A minibinder for a SiaC family protein from Microscilla

A phenylalanine set among glutamates on a helix near the C-terminus was the most distinctive residue of this site. The target was a SiaC family regulatory phosphoprotein domain-containing protein from Microscilla, possibly a single domain of it, and the binder was a helical protein of 78 residues. All structures and changes in binding described here came from computation, and none was observed in an experiment.

Target sequence: MWMKYYTKQQIVMQNRFFMQEGEHTPCIDFNLETMTFRIEGSSFVEFPSVIYSKAINWLEAFLKSPPISSLQLTLKLSYFNTKFRYVLFDIFTVLSQKQVKAIINWYITPDITDSKEDGEFFHECFPELEFHFIESHATR

Starting binder sequence: MSEEEKKEILREAAELALELLEIAEKYGYSYRKVAAAVFRAFRAVVNDRELNREFAFIAYELLQELKREERRRRRRRR

Structure prediction before any mutation:
Amino acid sequence: MWMKYYTKQQIVMQNRFFMQEGEHTPCIDFNLETMTFRIEGSSFVEFPSVIYSKAINWLEAFLKSPPISSLQLTLKLSYFNTKFRYVLFDIFTVLSQKQVKAIINWYITPDITDSKEDGEFFHECFPELEFHFIESHATR
Amino acid sequence: MSEEEKKEILREAAELALELLEIAEKYGYSYRKVAAAVFRAFRAVVNDRELNREFAFIAYELLQELKREERRRRRRRR
Repeated sequence: MWMKYYTKQQIVMQNRFFMQEGEHTPCIDFNLETMTFRIEGSSFVEFPSVIYSKAINWLEAFLKSPPISSLQLTLKLSYFNTKFRYVLFDIFTVLSQKQVKAIINWYITPDITDSKEDGEFFHECFPELEFHFIESHATR
Repeated sequence: MSEEEKKEILREAAELALELLEIAEKYGYSYRKVAAAVFRAFRAVVNDRELNREFAFIAYELLQELKREERRRRRRRR
């Protein structure tokens, strides 16, 4: 499934999955060359499987024969709806299958009351994943 | 597994999760820790990615409902 796709919002290659931030979707950049794995921004689409399945499929394919022994996933989420929790669950499920040592850098968003509690719930669901909780300063 | 069997497993697991969360309320245990523990127990015996994802959502929604009920009770006590 390593095909090269170029769209207005996406790049899909063997060593990179990139989705540009949109009005209702975050930036996703899983990039082996820079060793950068990140999801940053907001997600409030109602039917996330249509949009995020490519990112999850890329990650699954990547982890079948990973060229690295560990990876850090940075999650810098401002706002996300309940449906995006399914996407995060799927990502953590894929990472928990122990093909790599996965470290989750969960950024706590000061404007989101439950941001830390959401991350703590995911960590307790996936105790095999190493979580680092990072506080982001509010601009004021 | 059929879709009907999946729905039944999820329903039965959700009923058990609610019972355990009611015990957590009675004895003052953390709802979050209990909900996550119930999910981990489910995943340990159910080796099906779709079912595990669906149950995690159910456990999360039960947690959020109990947090909303706790907030309503605090307001009424004031």

That phenylalanine, the target's Phe121, lay beneath the binder's second and third helices, along with the target's Tyr86, Phe89 and Cys125. Charged residues bordered this patch. Each design was made by mutating the best binder so far, called the parent, and was compared with it.

Aspartate in place of Glu61 left predicted affinity about level. Both side chains, on the third helix, only grazed the target's Thr82, so shortening the acid had little to disturb. The starting binder remained the parent.

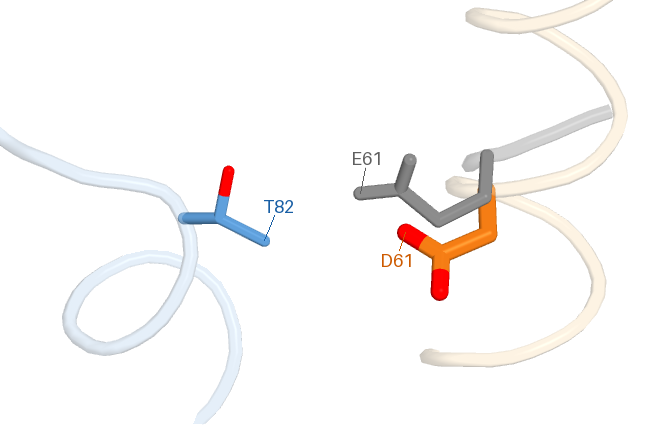
Aspartate in place of Glu61 near the target's Thr82, with the old side chain gray, the new one orange and target residues blue. Only one of the repeated predictions is pictured each time, with dashes for its possible hydrogen bonds; only those that persist from model to model count as bonds in the text.

The next design had asparagine in place of Arg32, asparagine in place of Arg49 and valine in place of Tyr60, and its modelled interaction was weaker. Arg32, on the second helix, had formed salt bridges with the target's Glu120 and Glu124, whereas asparagine kept only the contact with Phe121. Position 49, on the third helix, lost its bridge to the target's Glu60. Valine touched Phe89 but could not make the tyrosine's hydrogen bonds to Arg85 and Asp118. The binder's Arg40 gained a bridge to Glu124, apparently too little compensation, and the design was dropped.

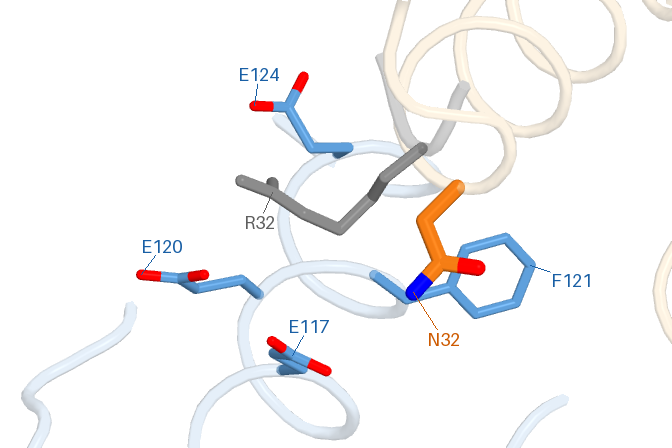
Asparagine in place of Arg32, with the target's Glu117, Glu120, Phe121 and Glu124.

Tryptophan in place of Arg32, with serine in place of Lys67, was predicted to diminish binding greatly. No reliable complex could be modelled, so the new contacts were unknown. The mutations removed positive charges that had paired with the target's Glu120, Glu124 and Glu117, a plausible cost on so acidic a helix. Neither was kept.

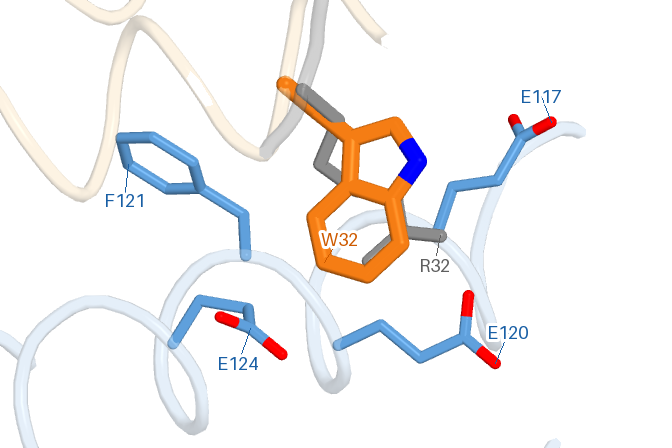
Tryptophan in place of Arg32, with the target's Glu117, Glu120, Phe121 and Glu124.

With tyrosine in place of Phe39 and aspartate in place of Glu54, predicted affinity rose. The ring at 39, on the second helix, still lay against the target's Cys125 and Phe126 but no longer against Phe89. Either acid at 54 just brushed Tyr86. These contacts did not explain the gain, and neither mutation could be credited alone. This design became the parent.

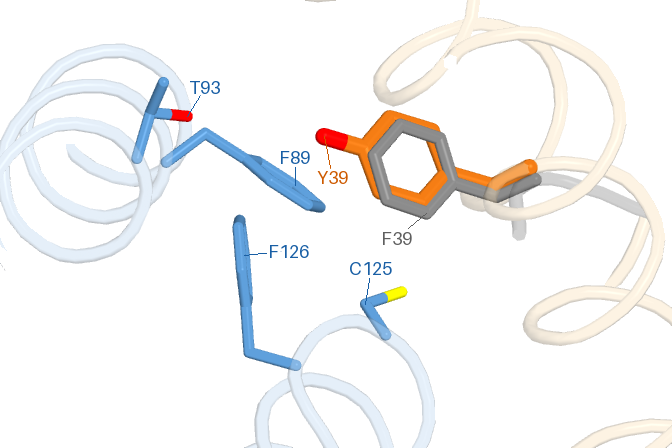
Tyrosine in place of Phe39, with the target's Phe89, Thr93, Cys125 and Phe126.

Methionine in place of Arg49, histidine in place of Phe57 and glutamate in place of Lys67 made a design inferior by the score. Methionine traded the bridge to the target's Glu60 for contact with Thr93 and Gln97, while histidine kept Tyr86 but lost Thr82. Reversing the charge at 67 ended its pairing with Glu117. The binder's Arg32 also lost its salt bridges, though its Glu61 gained a hydrogen bond to Tyr86. Poorer pairing with the target's acidic helix may have been responsible, and the parent stood.

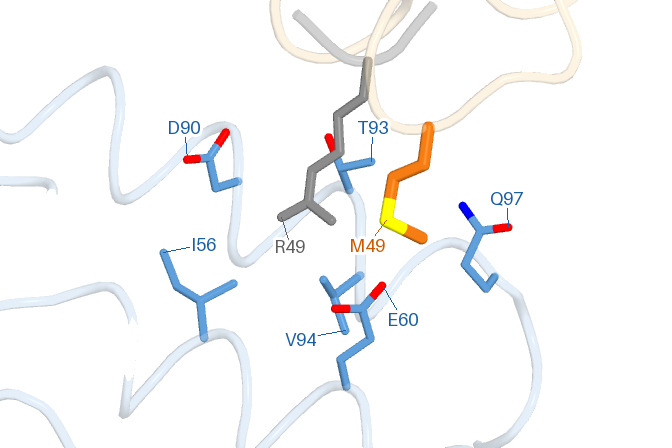
Methionine in place of Arg49, with the target's Ile56, Glu60, Asp90, Thr93, Val94 and Gln97.

The modelled interaction weakened with leucine in place of Arg49 and arginine in place of Glu70. Leucine gave up the bridge to the target's Glu60 and only skimmed Thr93 and Gln97. Position 70 made no lasting contact with either side chain. The lost bridge was the visible change, but an indirect effect of the charge reversal could not be excluded. Both mutations were discarded.

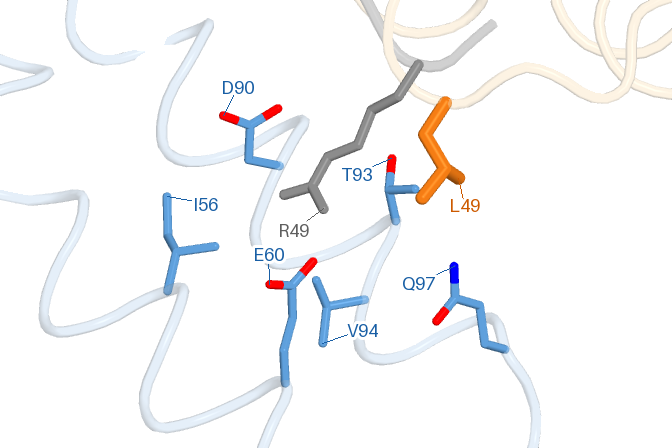
Leucine in place of Arg49, with the target's Ile56, Glu60, Asp90, Thr93, Val94 and Gln97.

Another design combined glycine in place of Ala13, phenylalanine in place of Tyr39 and leucine in place of Arg49, and predicted affinity fell. The restored phenylalanine touched the target's Phe89 and Cys125 but not Phe126, and leucine again made only glancing contacts. Position 13 lay in the first helix, off the interface, where a flexible glycine might have loosened the fold. The effects could not be separated, and the parent was retained.

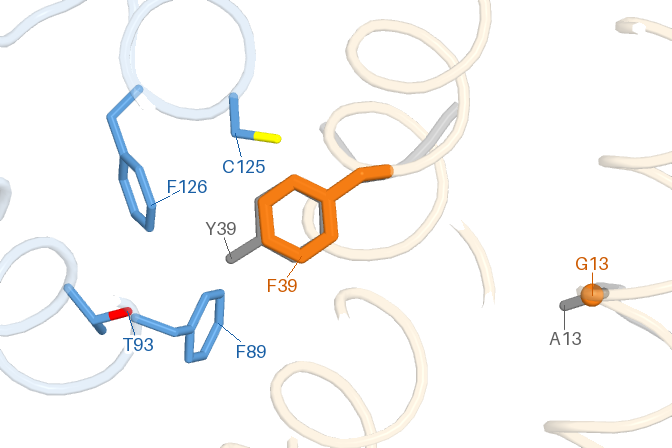
Phenylalanine in place of Tyr39 and glycine in place of Ala13, with the target's Phe89, Thr93, Cys125 and Phe126.

Methionine in place of Ala36, lysine in place of Arg49 and methionine in place of Arg53 proved far inferior by the score. The model found no dependable binding arrangement. Ala36, on the second helix, had fitted against the target's Phe121, Glu124 and Cys125, where a long side chain probably lacked room. Methionine at 53 also could not reproduce the salt bridge to Asp90. The design was set aside.

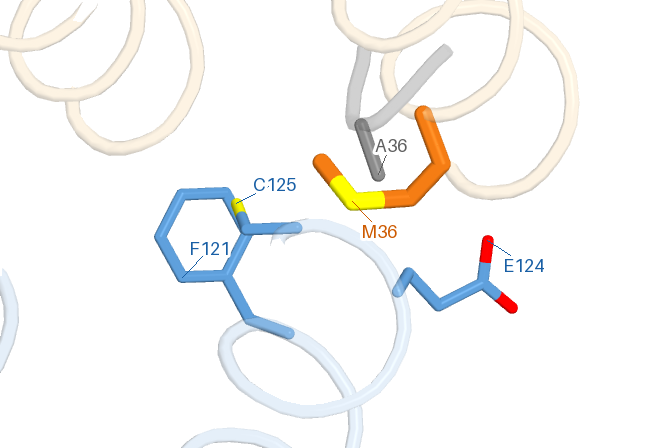
Methionine in place of Ala36, with the target's Phe121, Glu124 and Cys125.

Phenylalanine in place of Ala56 was predicted to boost binding greatly. From the third helix, alanine had reached only the target's Phe89, whereas the ring touched Phe89, Phe121, Phe122 and Cys125. It appeared to fill a hydrophobic hollow between two target helices, burying nonpolar surface among other aromatic rings. The binder's Ala35 also came against Phe121 and its Arg53 against Phe89, while its Tyr39 left Phe126. This single mutation accounted for the gain, and the design became the parent.

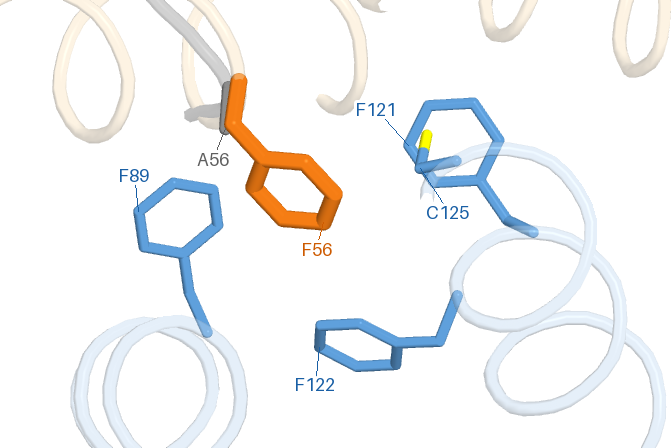
Phenylalanine in place of Ala56, with the target's Phe89, Phe121, Phe122 and Cys125.

Lysine in place of Gln64 made no real difference by the score. The glutamine, on the third helix, had no steady partner, and lysine brought a positive charge near the target's Arg85. Any repulsion seemed minor, perhaps because the flexible side chain could turn toward solvent. The parent stayed.

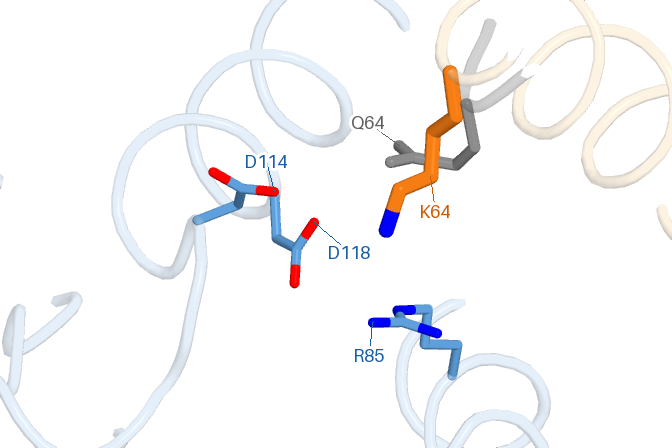
Lysine in place of Gln64, with the target's Arg85, Asp114 and Asp118.

Predicted affinity held steady with glutamine in place of Tyr60. Glutamine kept the hydrogen bond to the target's Arg85 and still rested against Arg85 and Phe121, losing the bond to Asp118. A long polar side chain thus seemed sufficient here, even without a ring. With nothing gained, the tyrosine was retained.

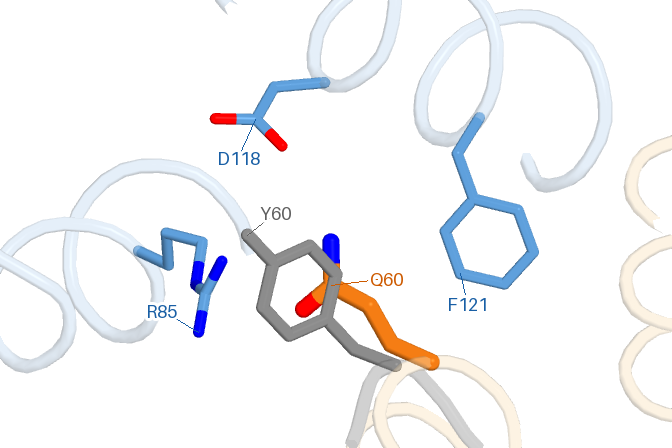
Glutamine in place of Tyr60, with the target's Arg85, Asp118 and Phe121.

Tyrosine in place of Asp54, together with lysine in place of Glu61, was predicted to diminish binding. Neither position held a steady contact before or after, although the binder's Tyr60 lost its hydrogen bond to the target's Asp118. The glutamine design had given up that bond at no apparent cost, so the contacts offered little explanation. The pair was not carried forward.

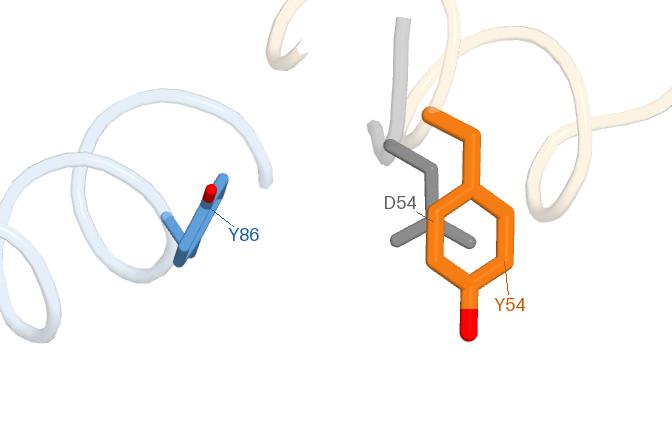
Tyrosine in place of Asp54, with the target's Tyr86.

Serine in place of Phe56 and tryptophan in place of Leu63 left the modelled interaction about as strong as before. Serine touched only the target's Phe89, and the binder's Lys33, Ala35 and Arg53 each lost a contact. Tryptophan, further along the third helix, kept leucine's contact with Phe121 and extended to Glu117. The binder's Lys67 also gained a bridge to Asp114, and its Arg43 met Phe126. These additions may have offset the emptied hollow, but tryptophan was never tried alone. The parent was unchanged.

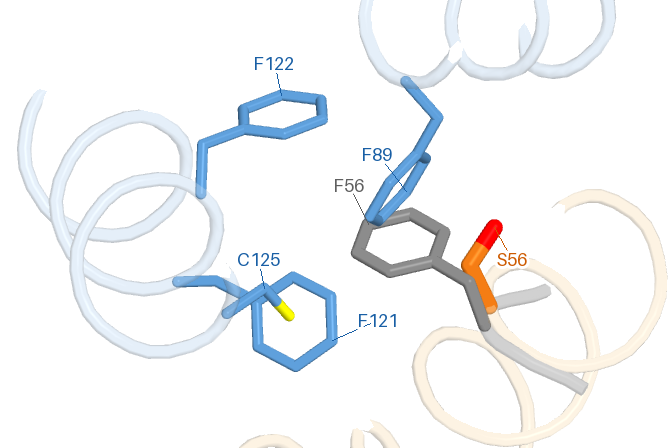
Serine in place of Phe56, with the target's Phe89, Phe121, Phe122 and Cys125.

Asparagine in place of Arg40 with leucine in place of Phe56 made predicted affinity fall sharply. Asparagine, on the second helix, preserved the hydrogen bond to the backbone of the target's Glu124 and the contact with Cys125, but fell short of Pro127. Leucine missed Phe122, and the binder's Ala35 parted from Phe121. Both shorter reaches could have mattered, though the serine design cautioned against blaming position 56 alone. Neither mutation was adopted.

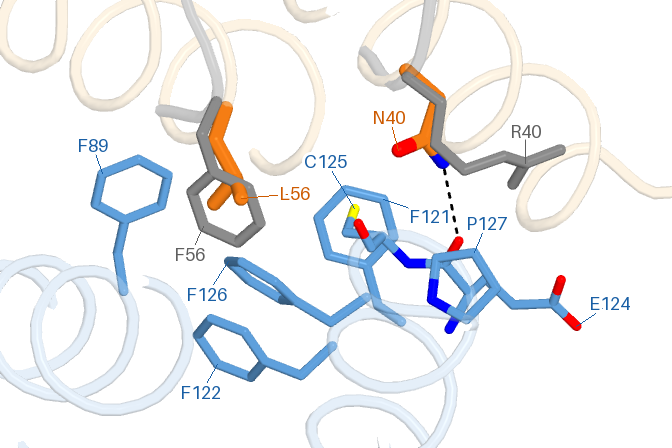
Leucine in place of Phe56 and asparagine in place of Arg40, with the target's Phe89, Phe121, Phe122, Glu124, Cys125, Phe126 and Pro127.

The modelled interaction became much weaker with glutamate in place of Ala36, glutamine in place of Arg49 and alanine in place of Lys67. No trustworthy complex emerged. Glutamate would have put bulk and negative charge into the close fit beside the target's Glu124, while the other mutations removed bridges to its Glu60 and Glu117. Crowding at 36 would fit the methionine result too, though neither design isolated it. The parent was kept.

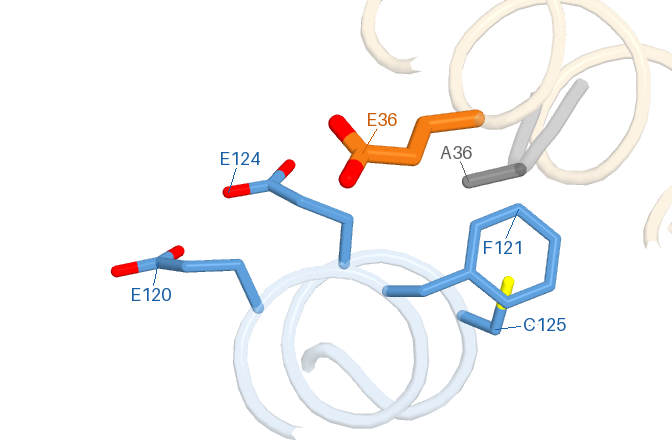
Glutamate in place of Ala36, with the target's Glu120, Phe121, Glu124 and Cys125.

Glutamate in place of Ala44, leucine in place of Arg49 and lysine in place of Arg53 gave a design superior by the score. Position 44, on the second helix, stayed clear of the target. Lysine preserved arginine's bridge to the target's Asp90 and its contacts with Tyr86 and Phe89, while leucine lost the bridge to Glu60 and only grazed Thr93. The contacts did not reveal the source of the gain, but that lost bridge was evidently dispensable in this setting. All three mutations were kept.

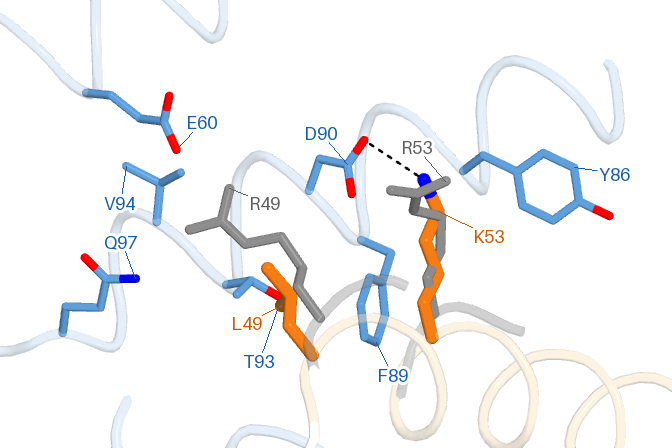
Lysine in place of Arg53 and leucine in place of Arg49, with the target's Glu60, Tyr86, Phe89, Asp90, Thr93, Val94 and Gln97.

That design was the best overall, with a confidently modelled interface and predicted affinity far above that of the starting binder. It carried forward Tyr39, Glu44, Leu49, Lys53, Asp54 and Phe56.

Final binder sequence: MSEEEKKEILREAAELALELLEIAEKYGYSYRKVAAAVYRAFREVVNDLELNKDFFFIAYELLQELKREERRRRRRRR

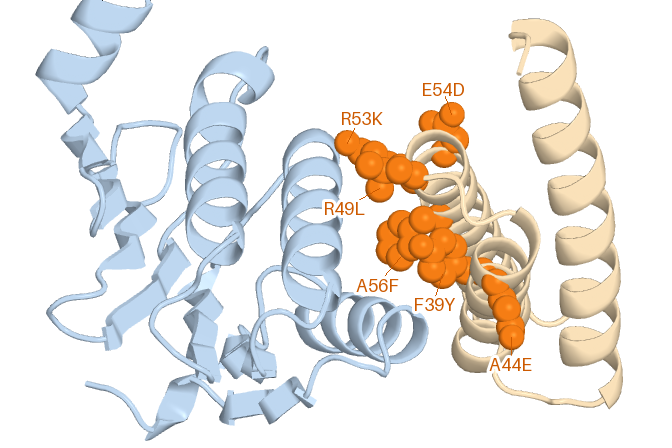
The whole final complex, with the target pale blue, the binder pale orange and side chains that differ from the start as orange spheres.

The predictions most clearly favored phenylalanine at binder position 56, among the target's Phe89, Phe121, Phe122 and Cys125. Around it, the best design had aromatic rings at 39 and 57, alanines at 35 and 36, and a hydrophobic side chain at 63 against Phe121. At 60, either tyrosine or glutamine served to hydrogen-bond with the target's Arg85.

At the border, the predictions favored positive side chains facing the target's acids: Arg32 toward Glu120 and Glu124, Lys67 toward Glu117, and lysine or arginine at 53 toward Asp90. The binder's Arg40 and Arg43 bonded to the target's backbone at Glu124 and Cys125, with Arg43 also pairing with Glu128, while position 49 did not always need a charge. The changes to avoid were enlarging Ala36, shortening Arg40 and removing the positive charge at 32, 53 or 67, though each of these cautions rested on designs with several mutations at once.